# Editing a nanobody against an HPr domain-containing protein

Target, an HPr domain-containing protein from Paenibacillaceae: MSGIGTKEIIDINRTASGFESSIVLHAGGRCIDVKSILGLTVTLVRDECYTLEIHGPDEVDAAVALLDAFAAAGLRVRMK

Starting nanobody: EVQLVESGGGLVQAGGSLRLSCVASGIDDISEQMAWYRQPPGNERDWVATILGDYIFYADSVKGRFTVSRDNAKNTLYLQMNSLEPEDTATYYCWDFERFIWGQGTLVTVSS

This is the structural model for those sequences.
């Protein structure tokens, strides 16, 4: 069972918080607000695939930054 | 079996150019979401560029010098590297955000 650490969660959250766009991670049937540190404390595992959904004025820049941040944390994340 | 294979690396003098290829096999179409990364000797992997469909984004350190392109008919992602500097020395990797696979890497050495 491979969860991600506190540092990775904080790095992802800080990255997301720098953008105006709505940033949501889909985990099965659940939606996780990436700008919510409490929402990100749900167990994310490196063997699962997640889908990132971003809407807003800076959505393309946010997508690039978040895809990199999740990949750096060893998580399997793609855009919706 | 899906694989990414990089090629085109080598030894080049500062100011020179190289074109790297990332060929995808075992699939019908190359992914819409891909990236180039590089790992300098003894250092962490650095982001170089990301392609998301028709949009291409570059790290500040390579803007204006590197260009990403895609040839869907050949299932190939390219990285054209111009005005190379010794700091560009690294093993270059392509990454597929849709399939979560890395290529094996191709070494680029830039001599002064």
């Amino acid at each position: 069972m491979s969860g991600i650490g506190t540092k990775e969660i904080i790095d992802i959250n800080r990255t997301a918080s720098g953008f105006e766009s709505s940033i949501v991670l889909h985990a099965g049937g659940r939606c996780i607000d990436v700008k919510s540190i409490l929402g990100l404390t749900v167990t994310l595992v490196r063997d699962e695939c997640y889908t990132l959904e971003i809407h807003g004025p800076d959505e393309v820049d946010a997508a690039v930054a978040l895809l990199d941040a999740f990949a750096a944390a060893g998580l399997r994340v793609r855009m919706k | 079996e899906v694989q990414l294979v990089e090629s085109g690396g080598g030894l080049v003098q500062a100011g020179g150019s190289l074109r790297l290829s990332c060929v995808a096999s075992g699939i019908d179409d190359i992914s819409e979401q891909m990236a180039w990364y590089r790992q300098p000797p003894g250092n962490e992997r650095d982001w170089v560029a990301t392609i998301l469909g028709d949009y291409i984004f570059y790290a500040d350190s390579v803007k204006g010098r590197f260009t990403v392109s895609r040839d869907n008919a050949k299932n190939t992602l390219y990285l054209q590297m111009n005005s190379l500097e010794p700091e560009d020395t690294a093993t270059y990797y392509c990454w597929d955000f849709e399939r979560f696979i890395w290529g094996q890497g191709t070494l680029v050495t830039v001599s002064s």

The target site spans a helical face (V60, A63, V64, L67, D68, A71), a strand (V77, R78, M79) and loop residues C49 and R76. The nanobody initially meets the helix with Y37, W47, L52, Y55, F57 and F97, and the strand with Q33, E98 and F100. Numbering is sequential along each chain.

All structures and binding outcomes here are computed predictions, not measurements. Each mutant is compared with the parent, the best design so far, and edits always name binder residues.

## T50V

Does the T50V mutant bind more tightly than the parent?

Prediction: No, binding is weaker. T50, in CDR2, only grazes target V64. Valine swaps its hydroxyl for a methyl, and the mutant has no reliable pose. So faint a contact does not explain the loss.

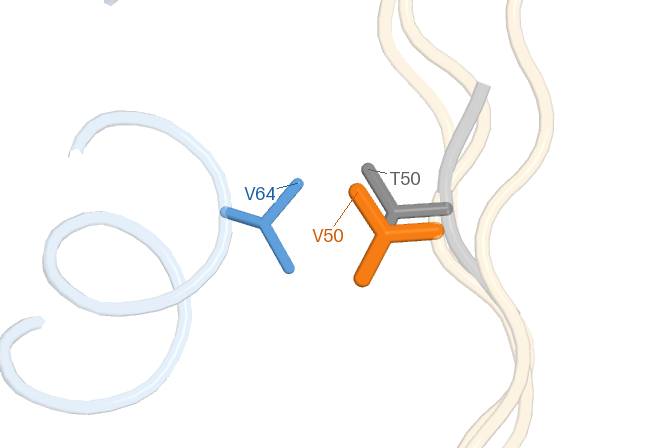
T50V beside V64, with the old side chain gray, the new one orange and target residues blue. The close-ups each come from a single predicted structure, whose polar contacts are dashed; a bond that most other predictions lack is treated as absent in the text.

## Q33N

Does Q33N retain, exceed or fall short of the parent's binding?

Prediction: It falls short. In CDR1, Q33 rests against target M79 and hydrogen-bonds to its backbone. The mutant's placement is uncertain; asparagine, one carbon shorter, may not reach that backbone.

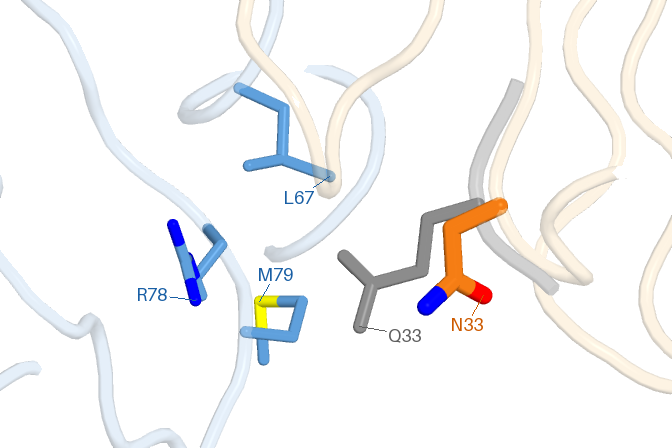
Q33N on the earlier design's pose, with target L67, R78 and M79.

## Y55S

What is the expected outcome of Y55S?

Prediction: Likely improved binding. The CDR2 tyrosine leans on target V60, whereas serine makes no lasting contact. A bulky ring may fit this end of the helix poorly. Y55S is carried forward.

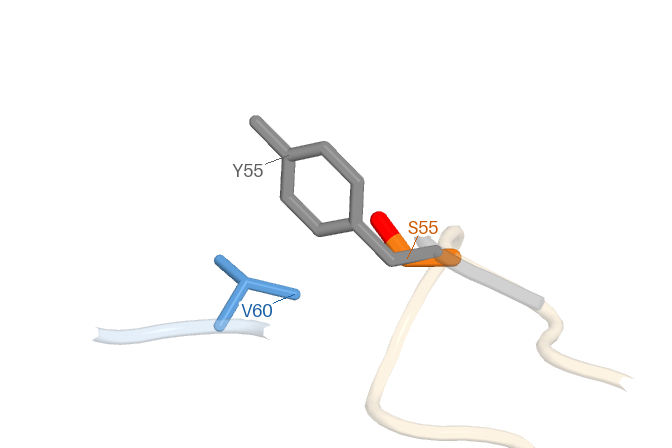
Y55S near target V60.

## F100D

What's the likely effect of F100D?

Prediction: A large loss in binding. F100, in CDR3, lies against target C49, R76, V77 and R78. Aspartate yields no dependable pose despite the nearby arginines, suggesting that nonpolar surface matters more here than complementary charge.

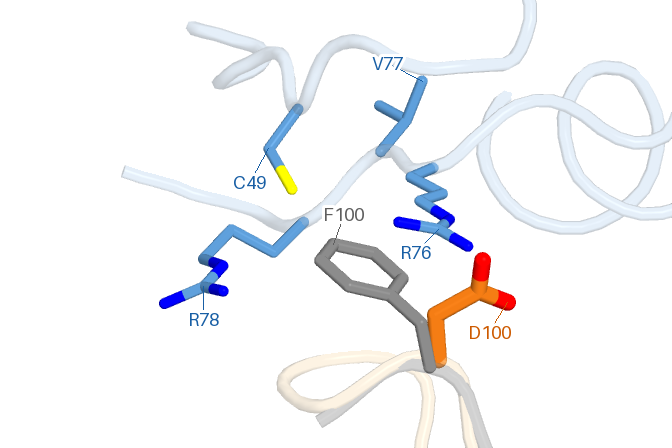
F100D on the earlier design's pose, with target C49, R76, V77 and R78.

## R99L

Is R99L worth making?

Prediction: Probably not; binding falls sharply. R99 has no consistent target contact, yet leucine leaves the complex poorly defined. Contacts cannot explain this, though arginine might support the shape of CDR3.

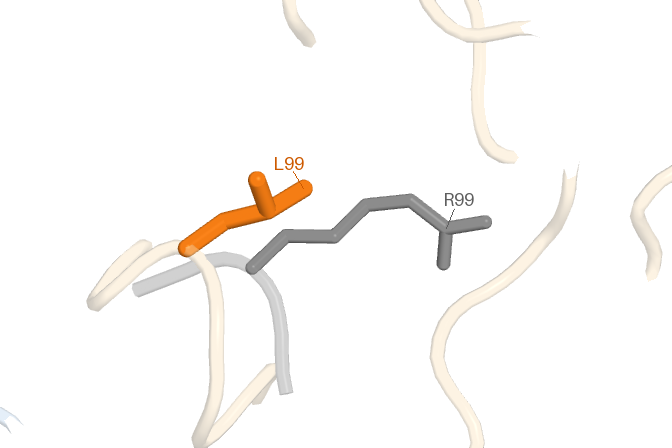
R99L, with no target residue close enough to draw.

## F100L

Does F100L tighten binding?

Prediction: No, binding is much weaker. Leucine keeps the position hydrophobic, but no convincing pose emerges. Covering target C49 and R76 through R78 seems to require a broad, flat ring.

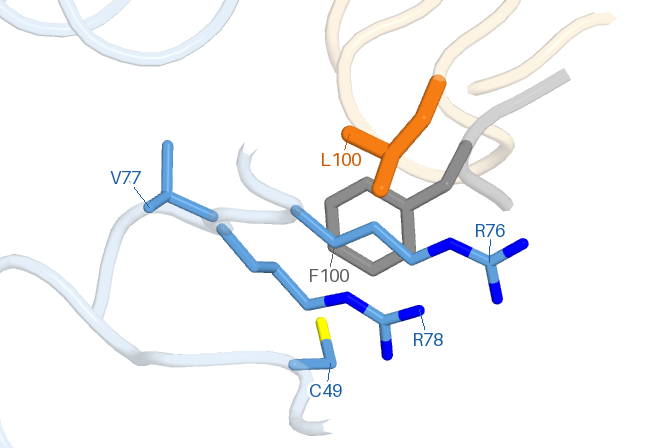
F100L with target C49, R76, V77 and R78.

## F57G+F100W

How does F57G+F100W measure up to the parent?

Prediction: It exceeds the parent's binding. In CDR2, F57 covers target V60 and V64, while glycine just brushes V64. W100 keeps target R76 but trades C49, V77 and R78 for A71 and L75.

Binder T50, L52 and S55 gain packing on V64, A63 and V60 respectively, perhaps because removing the ring lets CDR2 settle closer. This mutant cannot separate the two edits, and both are carried forward.

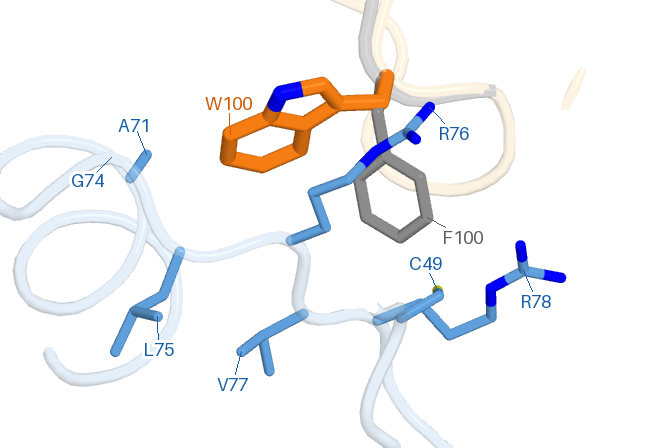
F100W with target C49, A71 and G74 through R78.

## L52K

What outcome is expected from L52K?

Prediction: Likely severely impaired binding. L52, in CDR2, sits on target A63 and L67. The lysine mutant cannot be placed reliably, plausibly because burying a charge on this nonpolar patch is costly.

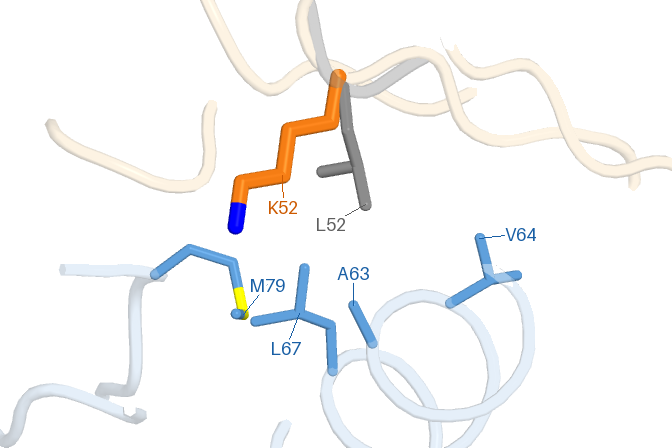
L52K on the earlier design's pose, with target A63, V64, L67 and M79.

## W100Q

What is W100Q likely to do?

Prediction: Cause a large loss in binding. Tryptophan contacts target A71, L75 and R76, while flexible, polar glutamine gives no trustworthy pose. This again suggests a need for an aromatic ring.

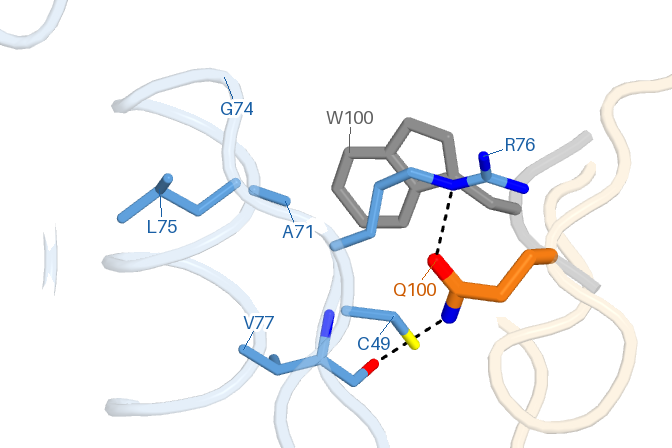
W100Q with target C49, A71 and G74 through V77.

## T50V

Is T50V worthwhile in the current parent?

Prediction: Not for binding; no real change is expected. T50 now packs against target V64, whereas valine only skims V60 and V64 in a shifted pose. Binder Q33 loses its M79 packing but gains R78 and a hydrogen bond to V77's backbone. Binder W47 trades D68 for V60, and L52 loses A63. These changes may cancel out, and T50 stays.

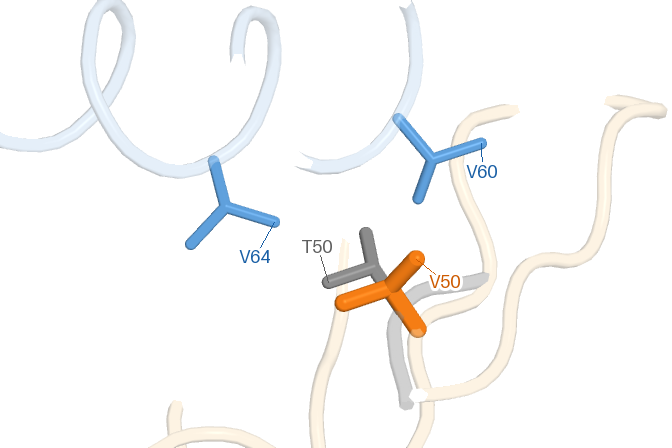
T50V with target V60 and V64, the old binder laid onto the new pose.

## L52M

Does the L52M mutant bind more tightly?

Prediction: No, far more weakly. Methionine keeps target A63 and L67 and adds V64. Binder Q33 also gains L67 and R78, and F97 gains A71. The added contacts do not explain the loss; leucine's shape may simply fit better.

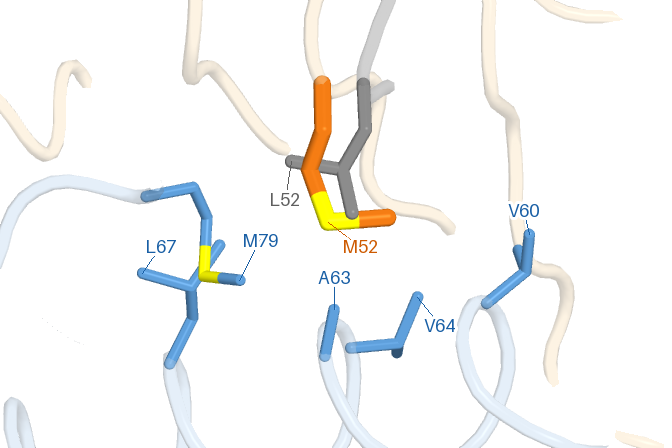
L52M with target V60, A63, V64, L67 and M79.

## L52I

Does L52I match, exceed or fall short of the parent's binding?

Prediction: It falls far short. Isoleucine adds target V64 and M79 to A63 and L67. It matches leucine in size but branches nearer the backbone, which may strain the fit.

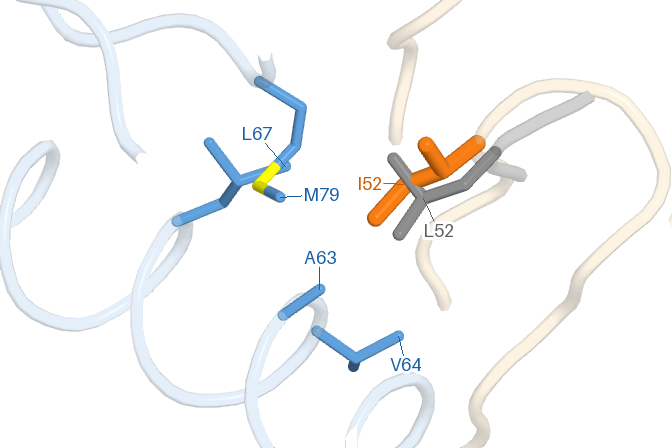
L52I with target A63, V64, L67 and M79.

## F97Y

What should be expected of F97Y?

Prediction: Likely improved binding. Either ring at this CDR3 position rests on target L67. The added hydroxyl makes no identified hydrogen bond to the target, so the contacts leave the gain unexplained. F97Y is carried forward.

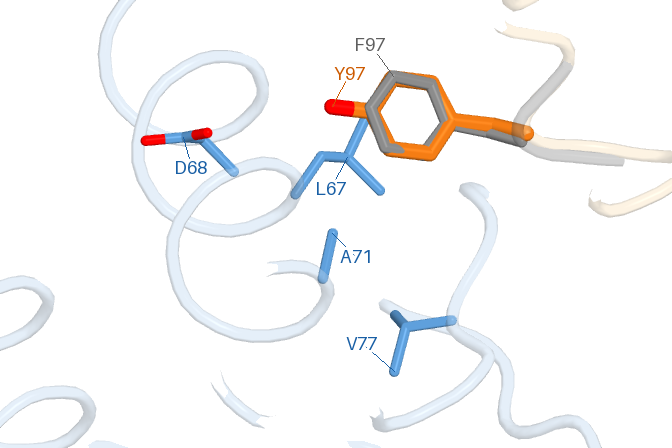
F97Y with target L67, D68, A71 and V77.

## L52I

What's the likely effect of L52I with Y97 present?

Prediction: A loss in binding. Leucine now touches target A63, L67 and M79, and isoleucine adds V64. Binder E98 gains a backbone hydrogen bond to R76, while Y37 loses its packing on D68. Again, shape appears to outweigh extra contact.

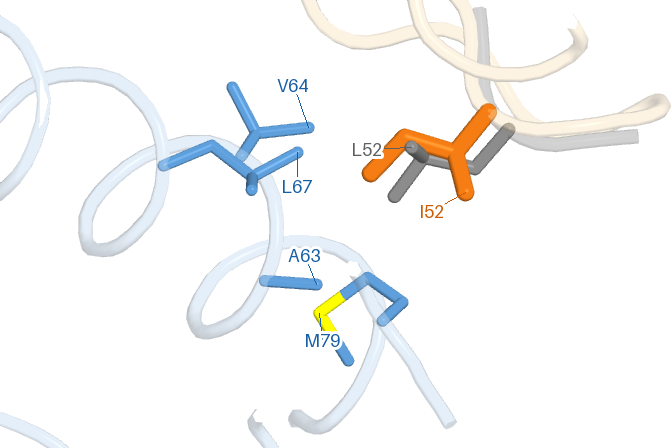
L52I beside target A63, V64, L67 and M79.

## W100F

Is W100F worth trying?

Prediction: Probably, yes; binding improves. Phenylalanine gives up target A71 and L75, keeps R76 and recovers C49, V77 and R78. The smaller ring seems better suited to the strand. This hints that F57G drove the earlier paired gain, although it was never tried alone. F100 is carried forward.

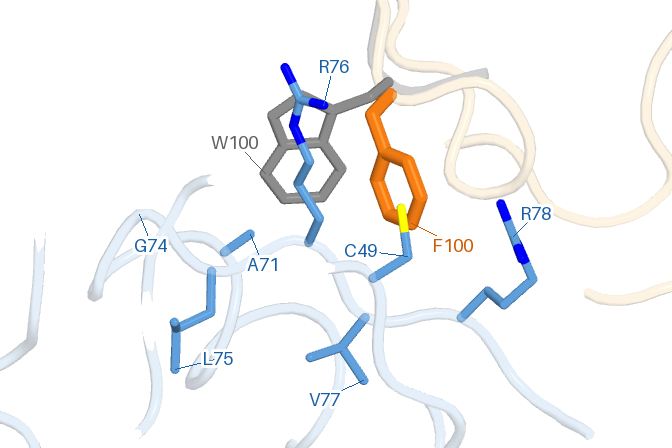
W100F with target C49, A71 and G74 through R78.

## E98W

Does E98W make binding tighter?

Prediction: No, much weaker. The backbone of E98, in CDR3, hydrogen-bonds to target R78. Tryptophan moves that bond to R76 and packs against C49, R76, V77 and R78, the patch F100 occupies in the parent.

The pose shifts: binder Q33 gains a bond to V77's backbone, but W47, L52 and S55 lose packing on D68, A63 and V60 respectively. The bulky ring may lever the nanobody away from the helix.

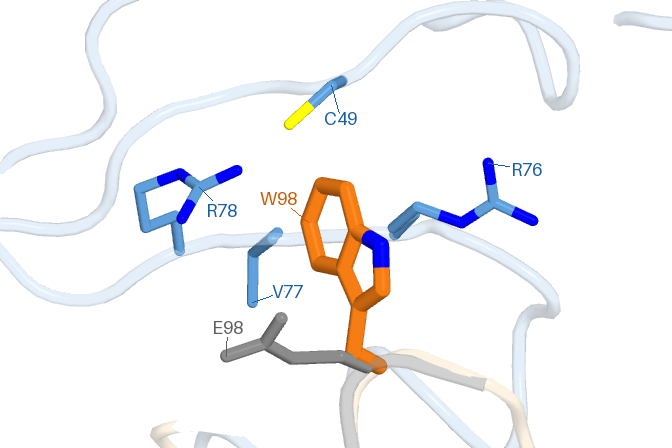
E98W with target C49, R76, V77 and R78, the old binder laid onto the new pose.

## Y97T

Does Y97T retain, exceed or fall short of the parent's binding?

Prediction: It falls well short, with no settled pose. Threonine keeps a hydroxyl but lacks the ring, so it probably cannot cover target L67 as tyrosine and phenylalanine do.

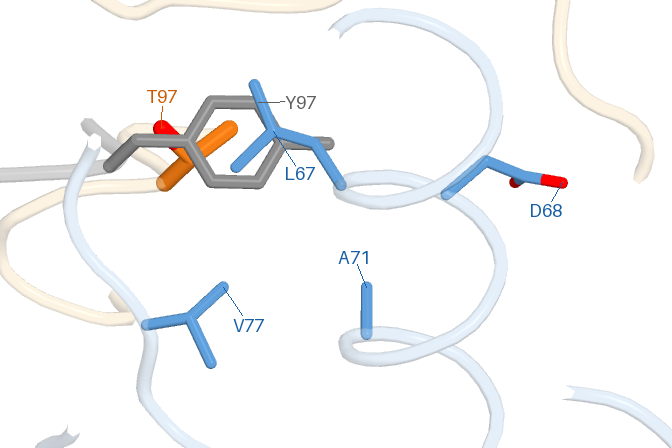
Y97T with target L67, D68, A71 and V77.

## The best design and what this target wants

The best design carries Y55S+F57G+F97Y. It is predicted to bind far better than the start, with a confidently modelled interface.

Final sequence: EVQLVESGGGLVQAGGSLRLSCVASGIDDISEQMAWYRQPPGNERDWVATILGDSIGYADSVKGRFTVSRDNAKNTLYLQMNSLEPEDTATYYCWDYERFIWGQGTLVTVSS

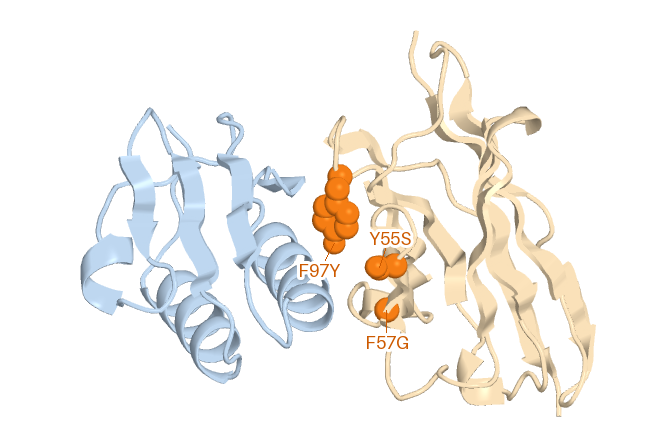
The final complex, target pale blue and binder pale orange, with side chains that differ from the start as orange spheres.

On the helix, the predictions favor leucine at binder position 52 against target A63 and L67, and a ring at 97, preferably tyrosine, against L67. Near target V60 and V64 they favor small residues: S55 and, less certainly, G57, with no gain from replacing T50 with valine. Framework residues Y37 and W47, never edited, supply a hydrogen bond to target D68 and packing on V64 and D68.

Along the strand, they favor an aromatic at binder position 100, with phenylalanine ahead of tryptophan. Binder Q33 and E98 provide hydrogen bonds to target M79 and R78, and R99 is worth keeping despite its lack of steady contact.

The predictions argue against shortening Q33, placing tryptophan at 98, removing the ring at 97 or 100, or replacing L52, even with similar hydrophobic residues. Here, fit appears to matter more than added contacts.